The target is a DUF4274 domain-containing protein from Gemmata, or possibly one domain of it. Its site is a largely helical surface of tryptophans and aliphatic side chains, interspersed with charged residues.

Target sequence: MDAARLHEWVATYNWDDGLAPVWAIAEWPRTEFATALLIYWRLGGPWLEGDAAPGNAHAVRLQAVVRERLLVGFYLRGASRYDPAAEMTRVQLHQFRKAGVPEVLLLACGPEAEPGAAPDTAG

The starting design is a 67-residue minibinder: SMSPLELMREILDLLDEPDPRAGRRAAEELIRREEEEADEDDEEMSSMIGDAKELVPILFGDEEEED

Here is the predicted structure of the unmutated complex.
């Protein structure tokens, strides 16, 4: 199994084609944390929580599974990388923190995202 | 015939096969069988079959040594 290729496959998946492969990957214990976090955000991240629209019911159920598994450490911390900062502004990040969204869902993950190892910007 | 989700779950389960070549062959046969039976008007299943074909080498590895 090539986890980096799987991560890129999920990242480029056209979600209009249905959620079936995403469900199967999200349930699979060999899926890396970064790929599951990408799935969480592609499902709408914290914005999807509380959306009761009937057309979102399937996505809401899948996201709840993925969110719980991210929080309890179900997925492996492998070599795949993903940064949720691409999904939001700095204001939105602040609002999520204030609302109590767990940091593990908001922070970049993967080998270069380890705490205390983040480089300064181009300075 | 199975649903798109069931197809993907079966493929992932075949990765637990002790012989990875047997697992890959079983996955490829499952995909071919579902492709033969699939209704071309079933867009979700047709899309899943294409996705499964892309995923097999990712999941089971590119075994180039046979040729």
């Amino acid at each position: 199994m090539d986890a980096a290729r799987l991560h890129e496959w999920v990242a480029t998946y056209n979600w209009d084609d249905g959620l079936a492969p995403v469900w199967a990957i999200a349930e699979w214990p060999r899926t890396e944390f970064a790929t599951a976090l990408l799935i969480y955000w592609r499902l709408g991240g914290p914005w999807l929580e509380g959306d009761a629209a009937p057309g979102n019911a399937h996505a809401v159920r899948l996201q709840a599974v993925v969110r719980e598994r991210l929080l309890v450490g179900f997925y492996l911390r492998g070599a795949s990388r993903y940064d949720p900062a691409a999904e939001m502004t700095r204001v939105q990040l602040h609002q999520f923190r204030k609302a109590g969204v767990p940091e593990v869902l908001l922070l970049a993950c993967g080998p270069e995202a380890e705490p205390g190892a983040a480089p300064d910007t181009a300075g | 015939s199975m649903s798109p989700l069931e197809l993907m779950r079966e493929i992932l389960d075949l990765l637990d096969e002790p012989d990875p070549r047997a697992g890959r062959r079983a996955a490829e046969e499952l995909i071919r069988r579902e492709e033969e039976e699939a209704d071309e008007d079933d867009e979700e299943m047709s899309s899943m079959i294409g996705d499964a074909k892309e995923l097999v080498p990712i999941l089971f590895g590119d075994e180039e040594e046979e040729d």

Binder helix 1 lies along target A20, W23, A24 and W28, with salt bridges to target E27 and R30. Helix 3 runs past target P21 and W9 to the target's N-terminus. All structures here are computed, and the effect of each substitution is inferred from those predictions rather than measured. Each design is compared with its parent, the best design so far.

## Design 1

E44→V is predicted to be neutral, and the parent stays. Neither glutamate nor valine holds a steady target contact from this helix 3 position.

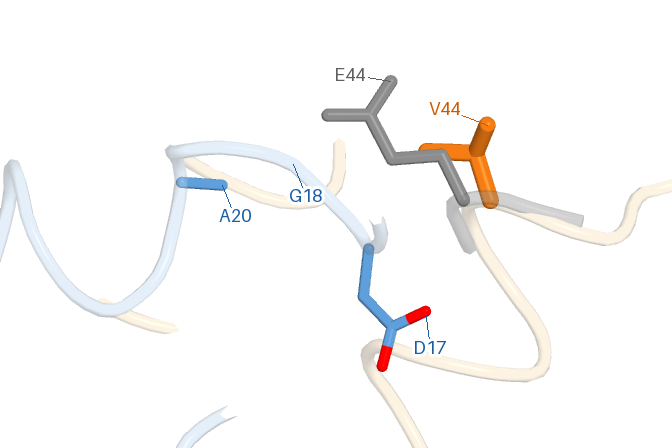
E44→V near target D17, G18 and A20, with the old side chain gray, the new one orange and target residues blue. These views use one predicted model apiece and draw its polar contacts as dashes; some don't hold up in repeat predictions, and the text doesn't count them.

## Design 2

L12→Y/S47→H/L59→V is predicted to destabilize the complex. In helix 1, tyrosine keeps target W28 but trades A24 for P29. In helix 3, histidine rests against target D17, while valine lacks L59's backbone hydrogen bond to target M1. Either loss could contribute.

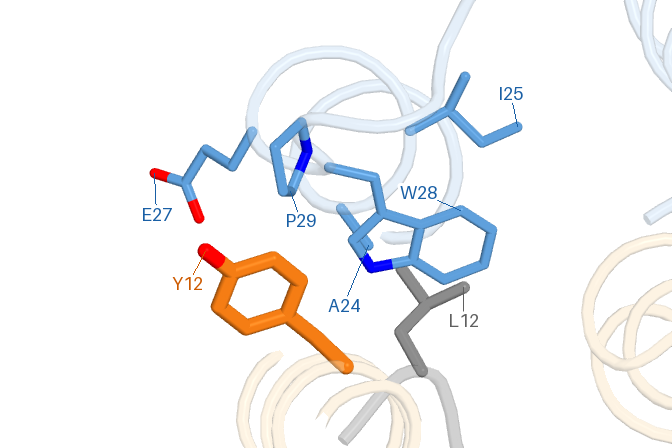
L12→Y beside target A24, W28 and P29.

## Design 3

D51→S has a positive predicted effect and is carried forward. Both side chains lie against target W9 from helix 3, so the contacts offer little explanation. Perhaps a small neutral residue is cheaper to bury beside the indole than a carboxylate.

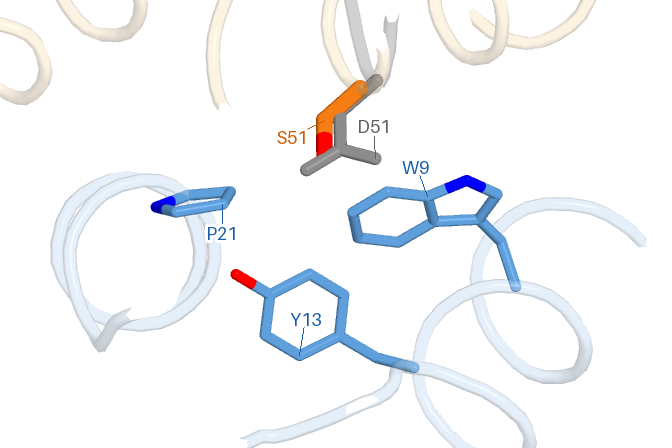
D51→S with target W9, Y13 and P21.

## Design 4

For L15→V/S47→N/L55→Y, the predicted effect is strongly negative. The positions keep their respective target partners, W28, D17 and W9, leaving the cause unclear. Valine and asparagine are relatively poor helix formers, and tyrosine may be too bulky.

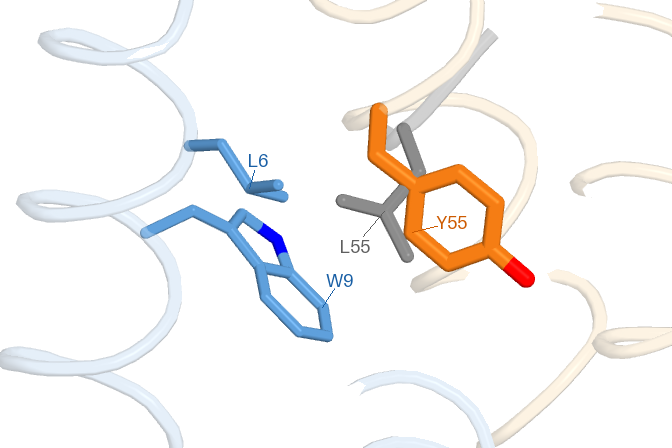
L55→Y beside target L6 and W9.

## Design 5

L5→I/L12→G/L55→F is predicted to destabilize the complex greatly. Phenylalanine reaches beyond target W9 to L6, P21, I25 and W28, but helix 1 loosens: binder I5 and G12 only graze the surface, and L15 leaves target W28. The extra aromatic contact apparently cannot compensate.

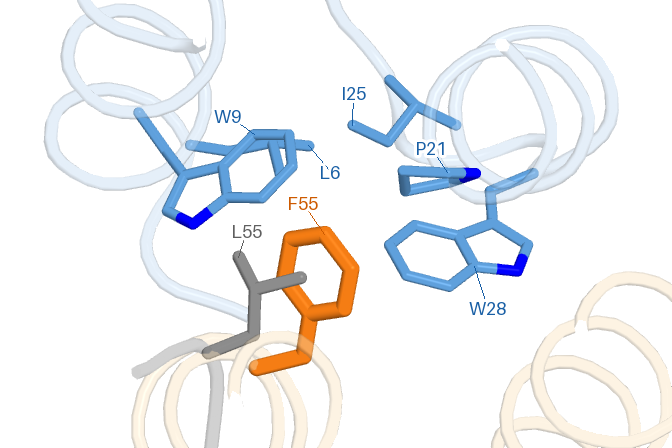
L55→F among target L6, W9, P21, I25 and W28.

## Design 6

L59→R has a strongly negative predicted effect. Leucine lies against target W28 and makes a backbone hydrogen bond to target M1; with arginine, the binder cannot be placed reliably. A long, charged side chain probably suits this hydrophobic spot poorly.

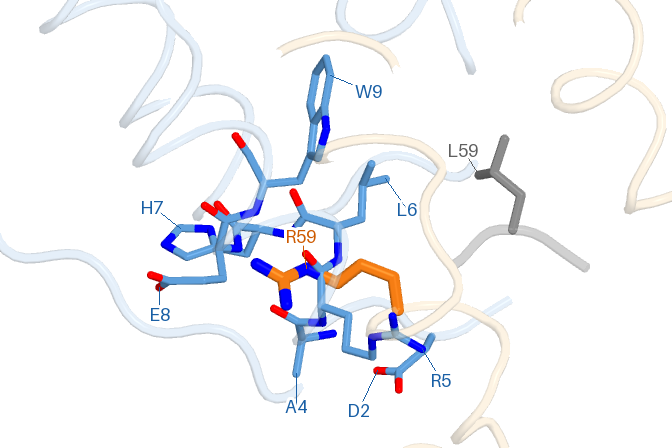
L59→R overlaid on the parent's pose, near target D2, R5, L6 and W9.

## Design 7

P4→Q/E44→D/L59→Q is predicted to be strongly destabilizing, and the binding geometry becomes uncertain. In the parent, P4 and E44 only brush target A20. Losing the hydrophobic L59 is therefore the likeliest cause, though it is not isolated here.

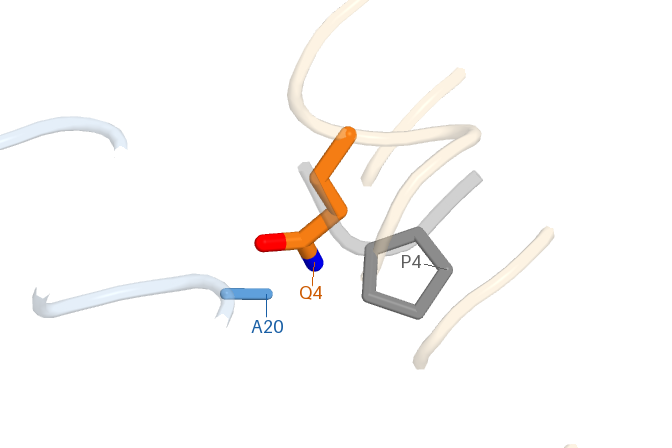
P4→Q overlaid on the parent's pose, beside target A20.

## Design 8

With L5→V/E44→S/L59→E, the predicted effect is again strongly negative, and no dependable arrangement emerges. Valine shortens a side chain that covered target A20, W23 and A24. Glutamate, like arginine and glutamine before it, may be too polar to replace leucine against target W28.

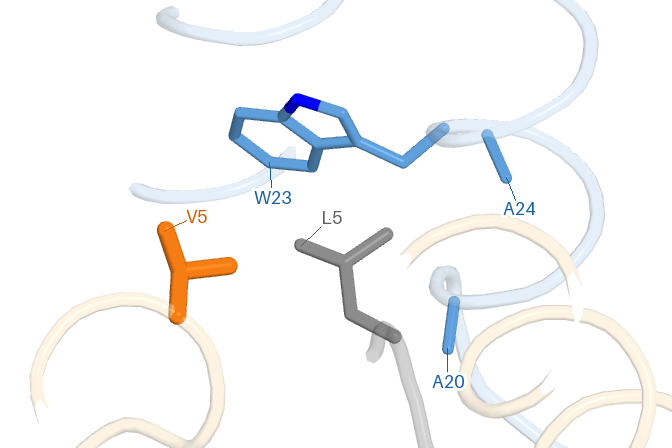
L5→V overlaid on the parent's pose, with target A20, W23 and A24.

## Design 9

I58→H is predicted to destabilize the complex substantially. From helix 3, isoleucine nestles among target R5, L6 and W9, its backbone bonded to D2. Histidine bonds to the target's R5 backbone instead and exchanges L6 for E8, while binder E54 loses its hydrogen bond to target W9. The flat, polar ring seems a poor replacement for a branched hydrocarbon.

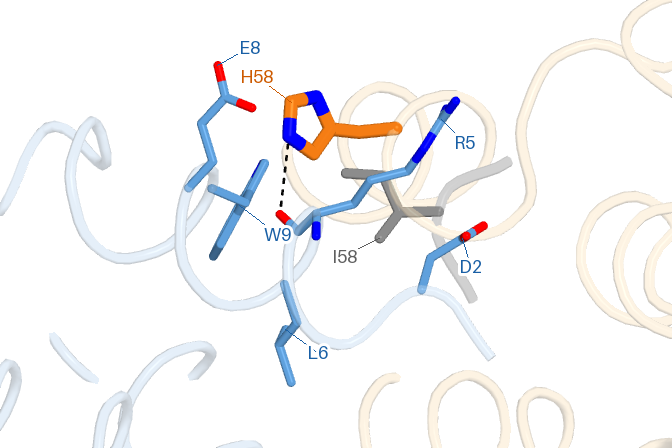
I58→H among target D2, R5, L6, E8 and W9.

## Design 10

The predicted effect of S51→N/E54→G/L55→M is strongly negative. Methionine stays against target W9, but asparagine merely skims it and glycine gives up the hydrogen bond to it. Binder I58 also loses target D2 and L6, suggesting that helix 3 sits less well, perhaps through glycine's flexibility.

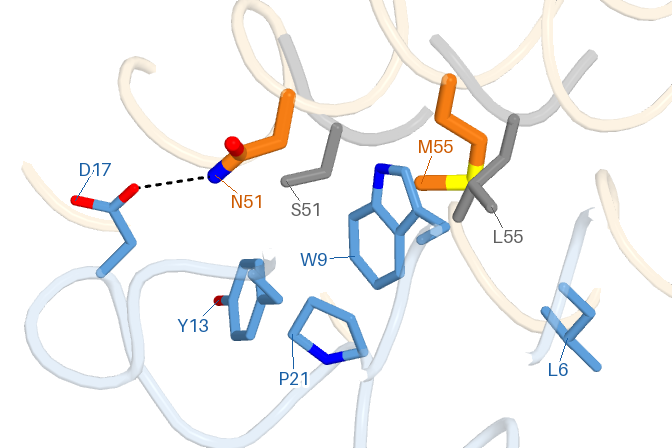
S51→N and L55→M with target L6, W9, Y13, D17 and P21.

## Design 11

S46→R/M48→A/E54→Q is predicted to stabilize the complex and becomes the parent. Glutamine keeps the hydrogen bond to target W9 and adds packing against it. Alanine gives up M48's contact with target P21, which binder S51 now reaches, and R46 has no persistent partner. Either the neutral amide or the reduced bulk could help; their effects are not separated.

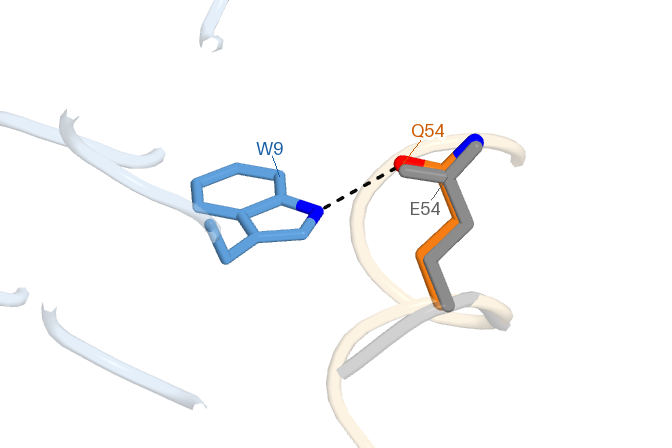
E54→Q beside target W9.

## Design 12

S51→Q has a negative predicted effect, even though glutamine retains target W9 and P21 and adds a hydrogen bond to target Y13. The contacts do not explain this. The position may simply favor a small neutral residue, with a longer chain costing more to immobilize.

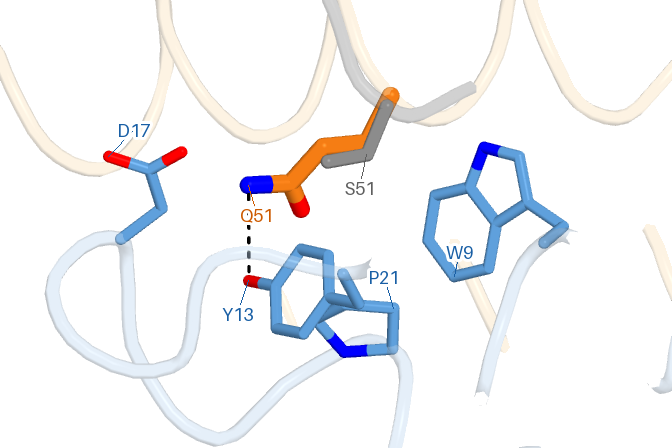
S51→Q with target W9, Y13, D17 and P21.

## Design 13

R9→H/D16→Y/Q54→D is predicted to destabilize the complex. Histidine replaces the salt bridge to target E27 with a hydrogen bond, and tyrosine forfeits the bridge to target R30. Since aspartate preserves the contacts with target W9, the lost charge pairing along helix 1 is a plausible cause.

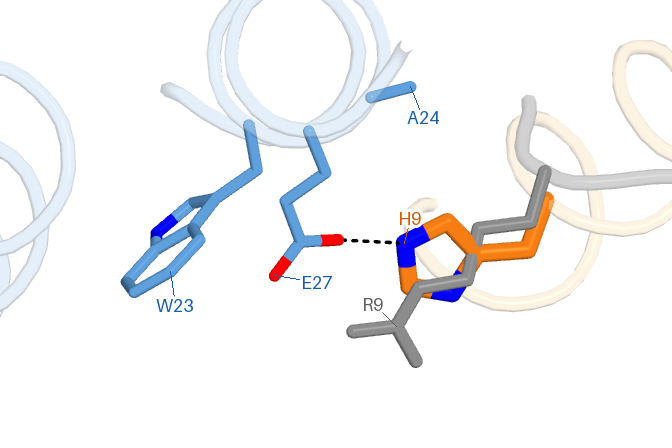
R9→H near target W23, A24 and E27.

## Design 14

M8→H/Q54→E/D62→E leaves predicted stability about the same and is not adopted. Histidine keeps target P21 but loses A20, E54 still engages target W9, and E62, in a binder loop, preserves the salt bridge to target R5. Restoring glutamate is tolerated here, which cautions against crediting design 11 to glutamine alone.

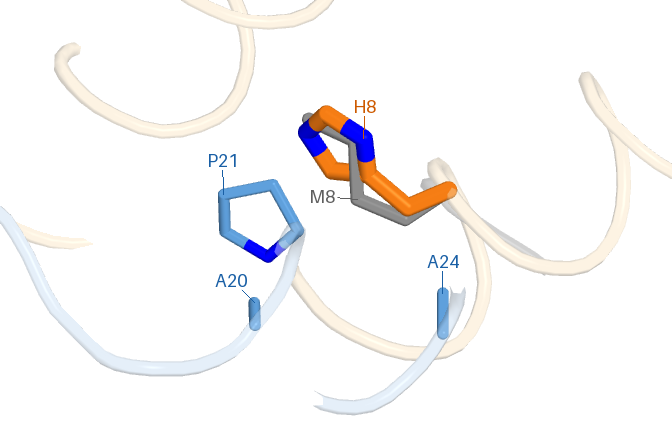
M8→H near target A20, P21 and A24.

## Design 15

For L12→N/S47→Q/Q54→S, the predicted effect is strongly negative. Asparagine only grazes target A24 and W28, where leucine sat snugly, and serine keeps the hydrogen bond to target W9 without the packing. A new hydrogen bond from Q47 to target D17 apparently cannot offset these losses.

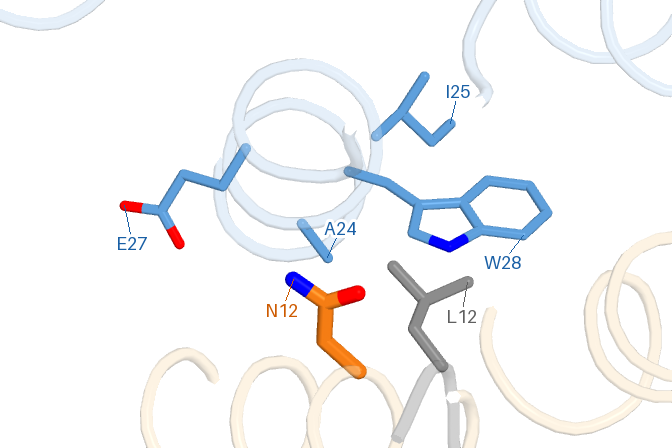
L12→N beside target A24, E27 and W28.

## Design 16

L59→V alone is predicted to destabilize the complex. The backbone bond to target M1 and the contact with target W28 both survive, so the shorter side chain may just fill the space less well. The penalty is milder than arginine's, consistent with a hydrophobic preference.

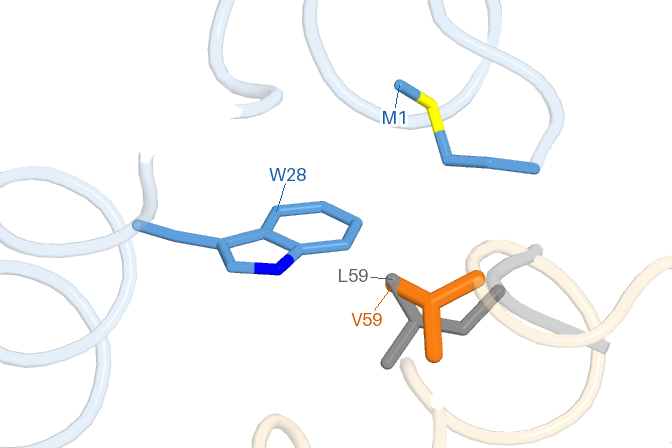
L59→V with target M1 and W28.

## Design 17

P4→A/S47→A/E65→D has a positive predicted effect, giving a new parent. A47 settles against target D17, which serine only brushed. A4, like proline, hardly reaches target A20, and binder loop position 65 has no lasting contact either way. Alanine's helix preference may contribute, but no substitution is isolated.

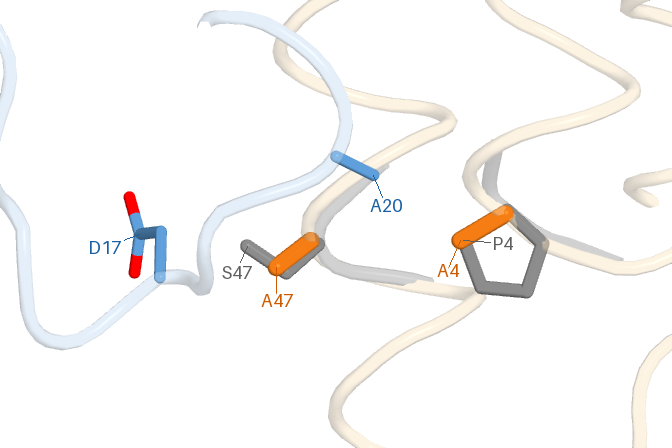
S47→A and P4→A with target D17 and A20.

## Design 18

L5→E/L12→E/P57→S is predicted to destabilize the complex severely, leaving no trustworthy placement. The leucines covered target A20, W23, A24 and W28, whereas proline only skimmed target R5. Burying carboxylates on that nonpolar patch is probably the main cost.

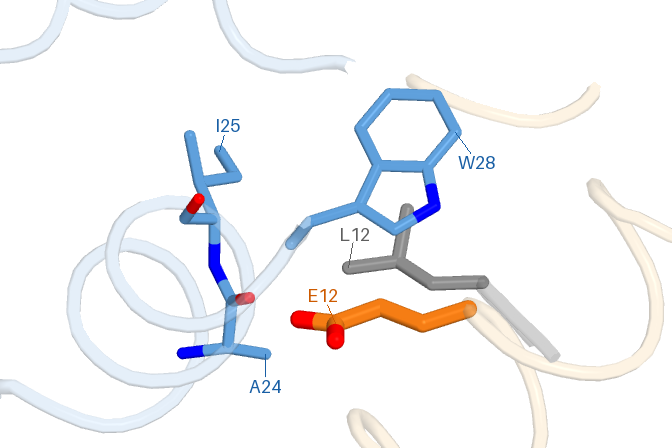
L12→E overlaid on the parent's pose, near target A24, I25 and W28.

## Design 19

L12→Y/I58→L/D62→A has a strongly negative predicted effect. Tyrosine gains a hydrogen bond to the target's E27 backbone but leaves A24, leucine misses target L6, and alanine removes the salt bridge to target R5. Binder L59 also loses its backbone bond to target M1. The damage may well be shared.

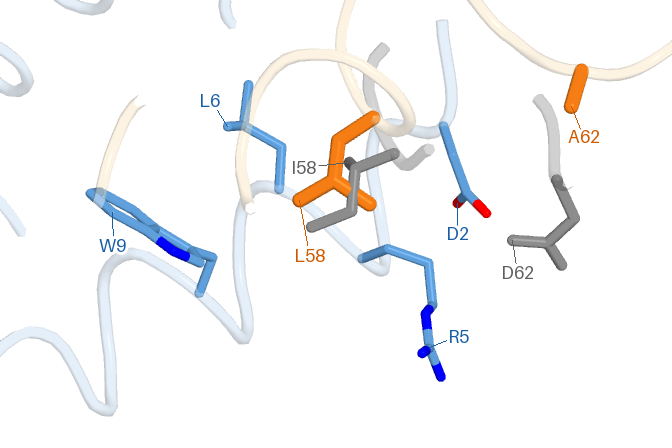
I58→L and D62→A with target D2, R5, L6 and W9.

## What the target wants

The best is design 17, predicted to form a far more stable complex than the start. It carries P4→A/S46→R/S47→A/M48→A/D51→S/E54→Q/E65→D.

Final sequence: SMSALELMREILDLLDEPDPRAGRRAAEELIRREEEEADEDDEEMRAAIGSAKQLVPILFGDEEDED

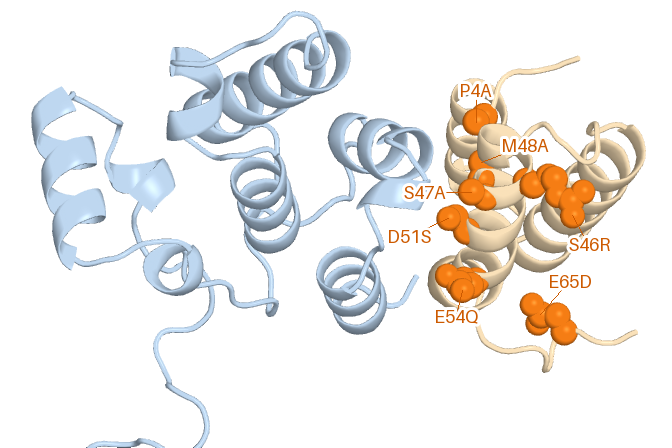
The final complex, with the target pale blue, the binder pale orange and side chains that differ from the start as orange spheres.

The predictions favor an aliphatic binder face against the target's tryptophans and alanines. On helix 1, L5, L12 and L15 cover target A20, W23, A24 and W28. On helix 3, L55 and I58 meet target W9, and L59 meets target W28. The evidence is most direct for I58 and L59, whose backbones also bond to the target's N-terminus; the other leucines were changed only in combination.

Around this core, the predictions favor small neutral serine at binder position 51, a hydrogen-bonding glutamine or glutamate at 54 and, less certainly, alanines at 47 and 48. They also tentatively support keeping R9 opposite target E27 and an acid at 62 opposite target R5. They disfavor polar or charged residues in the core, and shortening or enlarging its leucines. A new hydrogen bond is no guarantee of a predicted gain, especially when it comes at the expense of hydrophobic fit.